Interviewer: How does a nanobody grip a mostly helical surface where greasy leucines and isoleucines lie among polar and charged side chains? That is the problem posed by this DUF3820 family protein from Bacteroidota.

The target sequence is: MNKEILIEIVQTKMPFGKYKGVTIADIPVHYLEWFKSKGFPQGKLGILLSTTLEIKSNGLEEIIYNLKKLYGNKD

The starting nanobody is: QVQLVESGGGLVQAGGSLRLSCAASGITSSILIMGWYRQAPGKERELVAGILIVDGLPYYADSVKGRFTISRDNAKNTVYLQMNSLKPEDTAVYYCAALSLVGGPRFYWGQGTQVTVSS

A model of the two together, with the target as the first chain:
């Protein structure tokens, strides 16, 4: 299941809020930081959001770009 | 809950090679990405190379492509950075890092190992 977290980040759309309908991988860092300050949602969504923040905050956005090419939705 | 131990740093002449190792211990089953970062004095820490643990897919900074190779040994929870054709500008403290789900998604960091490339 752990390997699927990275795939889910590029396939899952935000279900509510300002970025509803936006793929989790595309949510901007400042919004993810706001979530961190308020507490991430429980469950899978929280894991996806917080993992995305960690990746973007540590300079690994090229990994997200490549995962989107391999596994992203073709919208 | 994840500990990272680097080894292999040192002093080398320009054009030389070094191999860095990073052994992960603790709760390692939730590590998603491991990698190497470096920081020279007065500069920002930068990604050097990363590897997805599940499939071994590597990523490299443009400045090291063709010279550095990241690899993994999942049986030992260890990643390696083979550094060839070293240049003085590669001089930095090299940090092993791991993105893990343990304790909530977060990066874990080693203490760093110095690499010094003399001309």
């Amino acid at each position: 299941m752990n390997k699927e977290i990275l795939i889910e980040i590029v396939q899952t759309k935000m279900p509510f809020g300002k970025y509803k309908g936006v793929t989790i991988a595309d949510i901007p860092v400042h919004y993810l930081e706001w979530f961190k300050s308020k507490g991430f949602p429980q469950g899978k969504l929280g894991i996806l959001l917080s993992t995305t923040l960690e990746i973007k905050s540590n300079g690994l956005e090229e990994i997200i770009y490549n995962l989107k090419k391999l596994y992203g939705n073709k919208d | 809950q994840v500990q990272l131990v680097e080894s292999g740093g040192g002093l080398v002449q320009a054009g030389g090679s070094l191999r860095l190792s990073c052994a992960a211990s603790g709760i390692t089953s939730s590590i998603l990405i491991m990698g190497w970062y470096r920081q020279a004095p007065g500069k920002e820490r930068e990604l050097v190379a990363g590897i997805l643990i599940v499939d071994g897919l590597p990523y490299y900074a443009d400045s090291v492509k063709g010279r550095f190779t990241i690899s993994r040994d999942n049986a030992k929870n260890t990643v390696y950075l083979q550094m060839n054709s070293l240049k003085p500008e590669d001089t930095a403290v090299y940090y092993c890092a791991a993105l893990s789900l343990v304790g909530g998604p977060r990066f874990y960091w080693g203490q760093g190992t110095q690499v010094t490339v003399s001309s």

Designer: It has to cover the hydrocarbon without stranding polar groups away from water. The structures and binding changes here are computed, with no measurement to confirm them. Numbering runs sequentially along each chain, without an antibody scheme. Each variant is compared with the baseline, the best design so far.

Interviewer: True or false: S to N at position 30, in CDR1, boosts affinity.

Designer: False; predicted affinity stays level. The serine hydrogen-bonds to target N2, while asparagine only grazes it, so that bond seems dispensable.

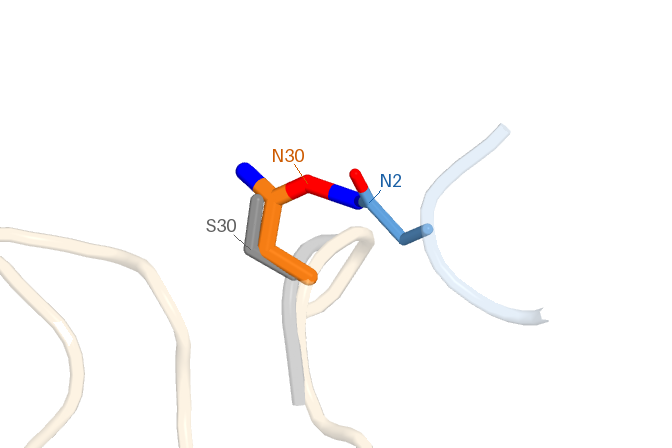
S to N at position 30 near target N2, with the old side chain gray, the new one orange and the target blue. In every panel, a dashed line is a polar contact in that particular model; some don't hold up in repeat predictions, and the text doesn't count them.

Interviewer: Your verdict on P to H at position 105 with R to N at 106, in CDR3?

Designer: Highly detrimental, in the prediction. Proline rests against target I47, S50 and T51, but histidine finds no lasting partner. Binder N106 gains contact with target E54, while other contacts with target N2 and E54 disappear. Neither edit can be blamed alone.

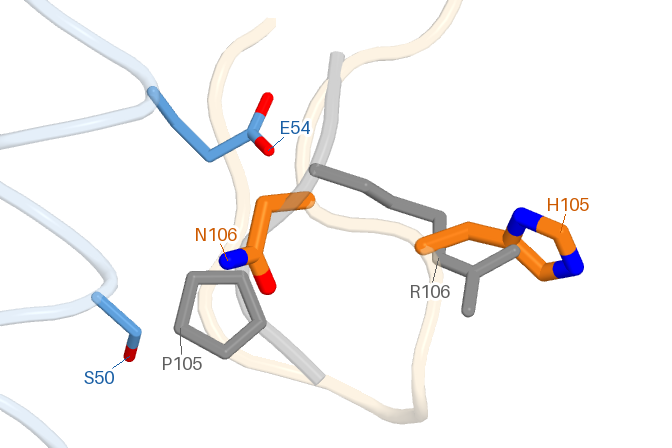
P to H at 105 and R to N at 106 near target S50 and E54, with the old binder laid onto the new pose.

Interviewer: What's the binding verdict on I to V at position 33, in CDR1?

Designer: Indifferent: no real change is predicted. Isoleucine meets target L6, I55, L60 and I63; the shorter valine just brushes L6 and I63. The contacts don't explain why that costs so little.

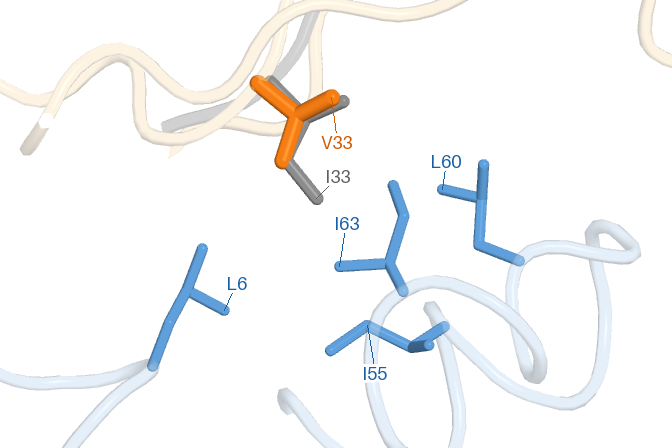
I to V at position 33, with target L6, I55, L60 and I63.

Interviewer: Classify D to N at position 55, in CDR2, with V to A at 102, in CDR3: enhancing, neutral or detrimental?

Designer: Enhancing, as modelled, and both edits enter the baseline. Neither old residue has a steady contact. Binder N55 now grazes target Y71, binder A102 stays clear, and binder L32 leaves target N2. Removing a charge may help, but the credit can't be divided.

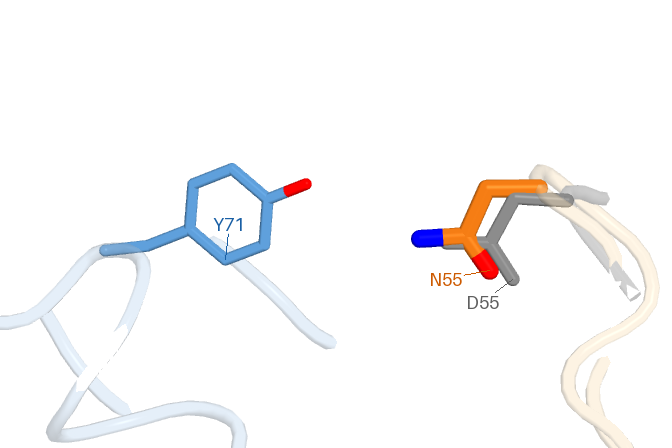
D to N at position 55, beside target Y71.

Interviewer: What's the outcome of L to I at position 99, in CDR3?

Designer: A large reduction in predicted binding. The side chain trades target E54 for L60 while keeping I55, and binder F107 also loses target E54. Branching nearer the backbone probably spoils the local fit.

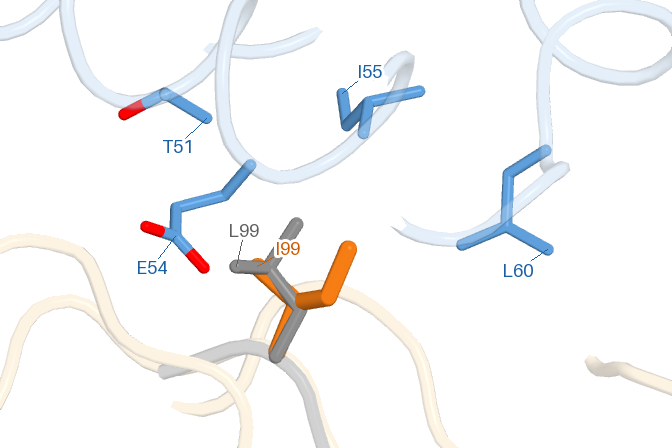
L to I at position 99, with target T51, E54, I55 and L60.

Interviewer: Where does F to N at position 107, in CDR3, stand against the baseline?

Designer: Far behind, computationally. The ring lies against target E54, N58 and L60; with asparagine, no reliable binding arrangement emerges. A small amide presumably can't replace that broad nonpolar face.

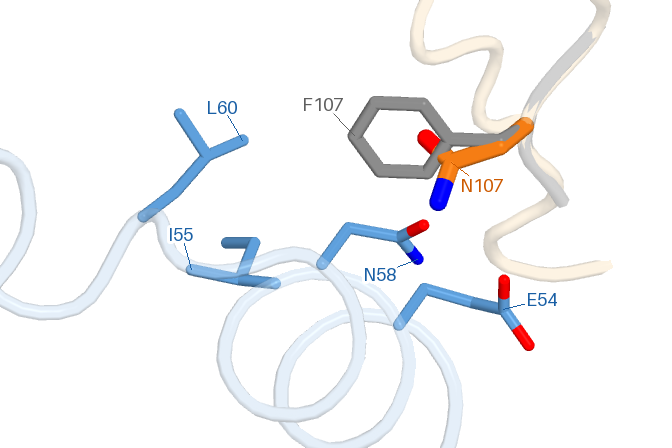
F to N at position 107, laid onto the earlier pose, with target E54, I55, N58 and L60.

Interviewer: True or false: I to V at position 33 boosts affinity on the current baseline.

Designer: False; computed affinity again holds level. Contacts with target L6 and I63 become faint, suggesting the extra carbon adds little.

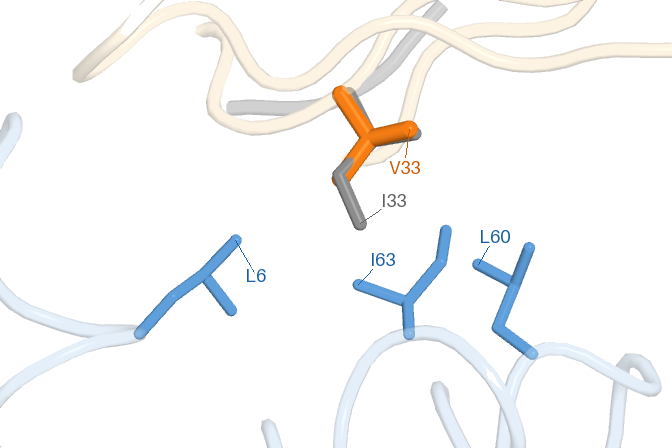
I to V at position 33, with target L6, L60 and I63.

Interviewer: Your verdict on P to L at position 105?

Designer: Strongly detrimental, by prediction. Leucine keeps target S50 and T51 but exchanges I47 for E54. Binder L57 gains target N66, while binder L32 and L99 lose target I5 and I55, respectively. Proline's compact, rigid ring may seat this loop.

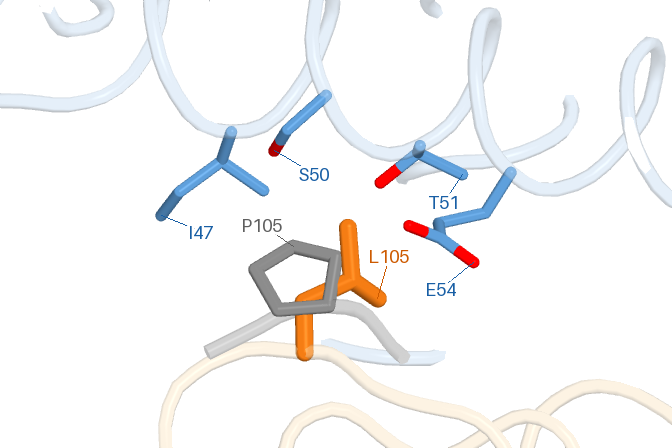
P to L at position 105, with target I47, S50, T51 and E54.

Interviewer: And the binding verdict on L to M at position 32, in CDR1?

Designer: Indifferent: modelled binding is about the same. Both side chains touch target I5 and L6, so one flexible nonpolar group apparently substitutes for the other.

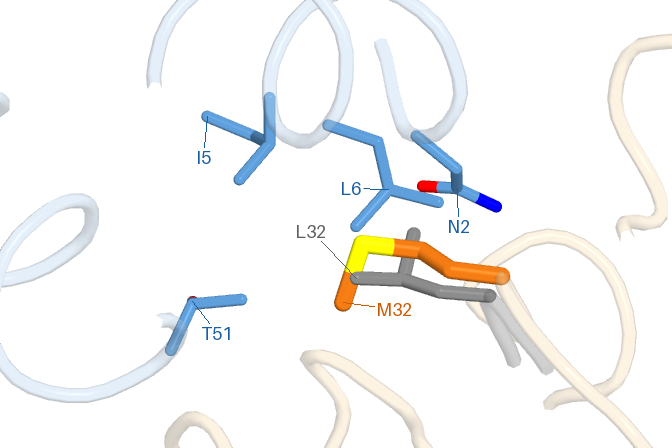
L to M at position 32, with target N2, I5, L6 and T51.

Interviewer: How would you classify L to R at position 57, in CDR2, with F to Y at 107?

Designer: Severely detrimental in the model. Binder L57 skims target L70, and the ring at 107 covers target E54, N58 and L60. With a charge and a hydroxyl added, the complex has no dependable geometry. Either edit could be responsible.

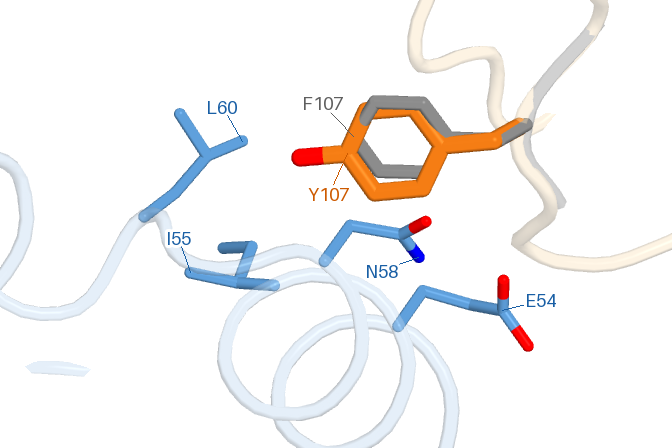
F to Y at position 107, laid onto the earlier pose, with target E54, I55, N58 and L60.

Interviewer: What's the outcome of V to F at position 54, in CDR2?

Designer: A predicted improvement, which joins the baseline. Valine reaches only target K3; phenylalanine adds L6, L67 and Y71, plausibly burying a hydrophobic patch. Elsewhere, the binder gains contacts with target N2 and N58, though its L32 loses target I5 and its I33 loses target L6.

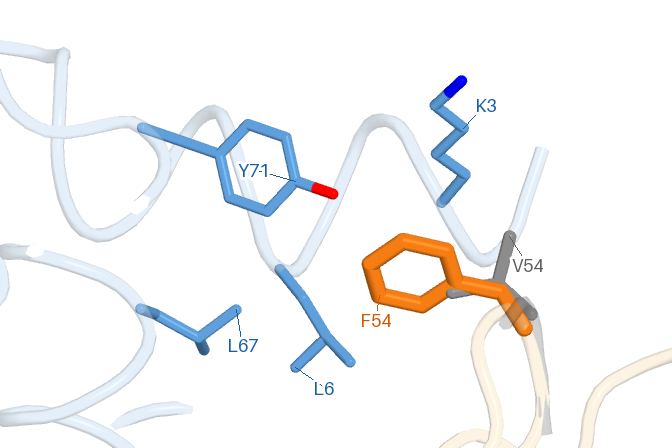
V to F at position 54, with target K3, L6, L67 and Y71.

Interviewer: Where does L to A at position 32 with L to Y at 57 stand?

Designer: Level with the baseline, as computed. Alanine keeps target N2 but loses L6, while tyrosine settles against target N66, which leucine only skims. CDR3 contacts with target I47 and E54 also reshuffle. Gains and losses may cancel, or all be minor.

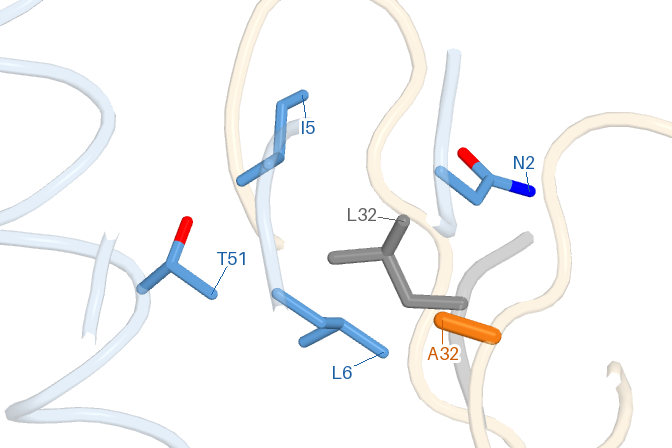
L to A at position 32, with target N2, I5, L6 and T51.

Interviewer: True or false: L to Y at position 57 alone boosts affinity.

Designer: False; expected affinity stays level, despite closer contact and a hydrogen bond with target N66. The bond may merely replace one to water. This also suggests that alanine at binder position 32 costs little.

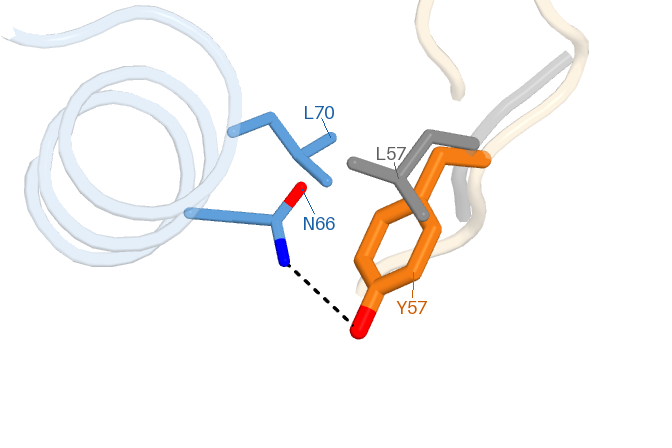
L to Y at position 57, with target N66 and L70.

Interviewer: Your verdict on L to W at position 32 with L to F at 52, in CDR2?

Designer: Predicted to be very detrimental. Tryptophan adds target K3 to N2 and L6, while phenylalanine keeps target L67 but trades I63 for N66 and L70. The binder shifts, and its framework Y37 loses a hydrogen bond to the backbone of target N58. Extra bulk may be responsible, at either position or both.

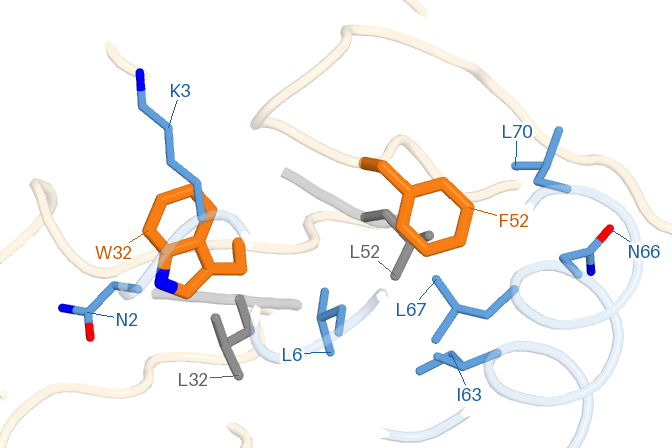
L to W at 32 and L to F at 52, with target N2, K3, L6, I63, N66, L67 and L70.

Interviewer: What's the binding verdict on P to G at position 105?

Designer: Unfavorable: weaker predicted binding. Binder G104 and G105 form backbone hydrogen bonds to target S50, and binder Y59 bonds to target N66. But proline's packing against target I47, S50 and T51 goes, and binder F54 loses target Y71. The new bonds apparently can't repay the lost packing and rigidity.

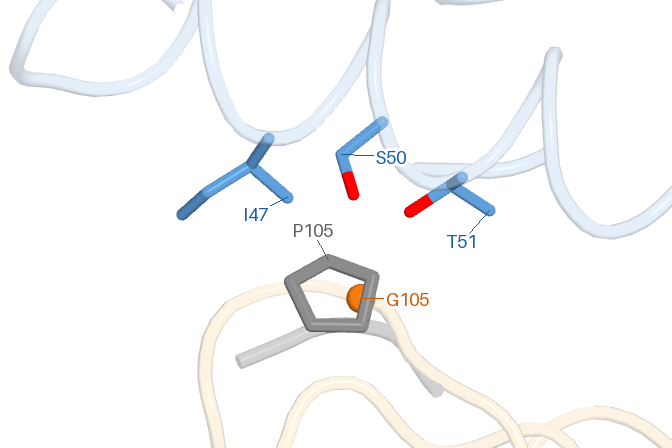
P to G at position 105, with target I47, S50 and T51.

Interviewer: Enhancing, neutral or detrimental: P to T at position 58, in CDR2?

Designer: Enhancing, the model predicts, so the baseline takes it. Neither residue holds a target contact. However, binder L52 gains target L6 and binder F54 gains target E4 and I7, while CDR1 loses contacts with target N2 and L60. Releasing proline's backbone constraint may let CDR2 settle better.

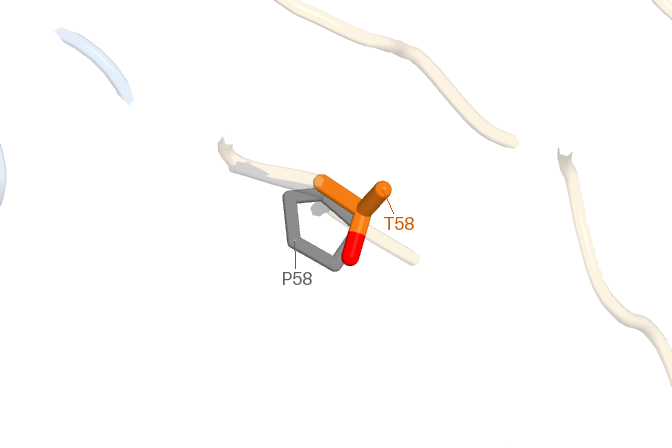
P to T at position 58, with no target residue close enough to draw.

Interviewer: What's the outcome of L to R at position 52?

Designer: A steep reduction in predicted binding, with no trustworthy placement of the binder. Leucine sits among target L6, I63 and L67, probably a costly place for a long, charged side chain.

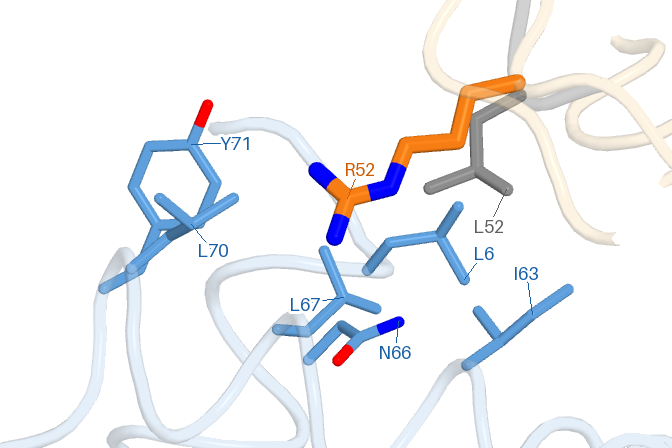
L to R at position 52, laid onto the earlier pose, with target L6, I63, N66, L67, L70 and Y71.

Interviewer: Where does F to I at position 54 with F to Q at 107 stand?

Designer: Behind the baseline, by prediction. Isoleucine touches only target K3, giving up E4, L6, I7, L67 and Y71. Glutamine keeps target N58 and makes a backbone hydrogen bond with E54, but loses L60. Both lost rings could contribute.

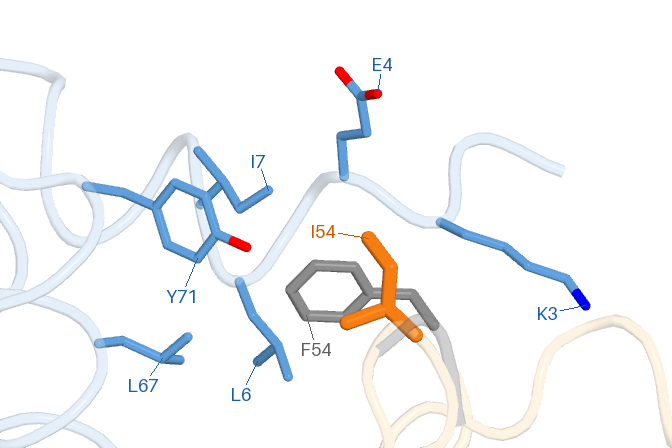
F to I at position 54, with target K3, E4, L6, I7, L67 and Y71.

Interviewer: True or false: F to Y at position 107 alone boosts affinity.

Designer: False; predicted affinity falls sharply. Tyrosine keeps target E54 and N58 but loses L60. CDR1 regains some contacts, yet binder F54 loses target E4, and binder N55 loses a hydrogen bond to target Y71. The hydroxyl seems hard to accommodate, which could also explain the result alongside arginine at 57.

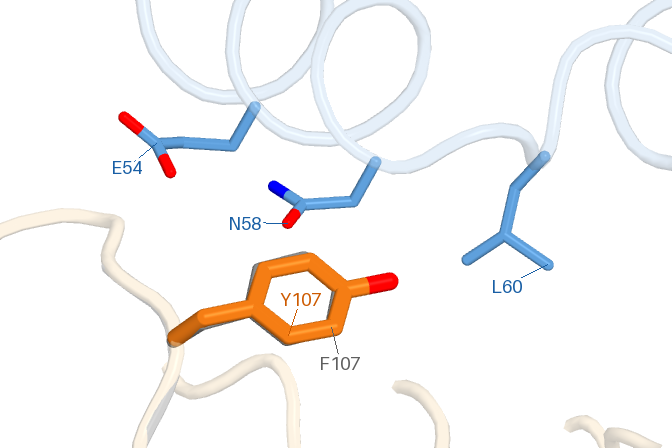
F to Y at position 107, with target E54, N58 and L60.

Interviewer: Which design comes out best overall?

Designer: The one carrying V to F at position 54, D to N at 55, P to T at 58 and V to A at 102. It is predicted to bind far better than the start, with a confidently modelled interface.

Its sequence is: QVQLVESGGGLVQAGGSLRLSCAASGITSSILIMGWYRQAPGKERELVAGILIFNGLTYYADSVKGRFTISRDNAKNTVYLQMNSLKPEDTAVYYCAALSLAGGPRFYWGQGTQVTVSS

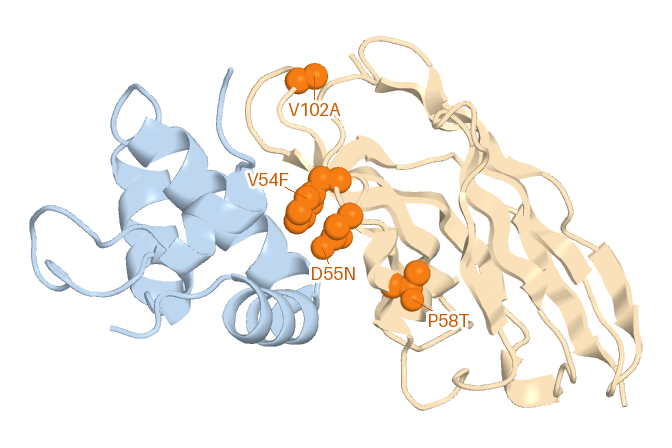
The final complex, with the target pale blue, the binder pale orange and side chains that differ from the start as orange spheres.

Interviewer: So what does this target want from a binder?

Designer: The predictions favor closely fitted nonpolar side chains. In CDR2, that means leucine at 52 against target L6, I63 and L67, and phenylalanine at 54 reaching target L6, I7, L67 and Y71. In CDR3, they favor leucine at 99 against target E54 and I55, proline at 105 against target I47, S50 and T51, and phenylalanine at 107 against target L60.

Around these, binder Y37, N55 and Y59 hydrogen-bond to target N58, Y71 and E62, respectively, and threonine at binder position 58 seems to help indirectly. Binder positions 30, 32, 33 and 57 tolerate some change. The predictions discourage arginine at 52, isoleucine at 99, replacing proline at 105, polar groups at 107, and enlarging 32 and 52 together. They give little reason to trade snug packing for an extra hydrogen bond.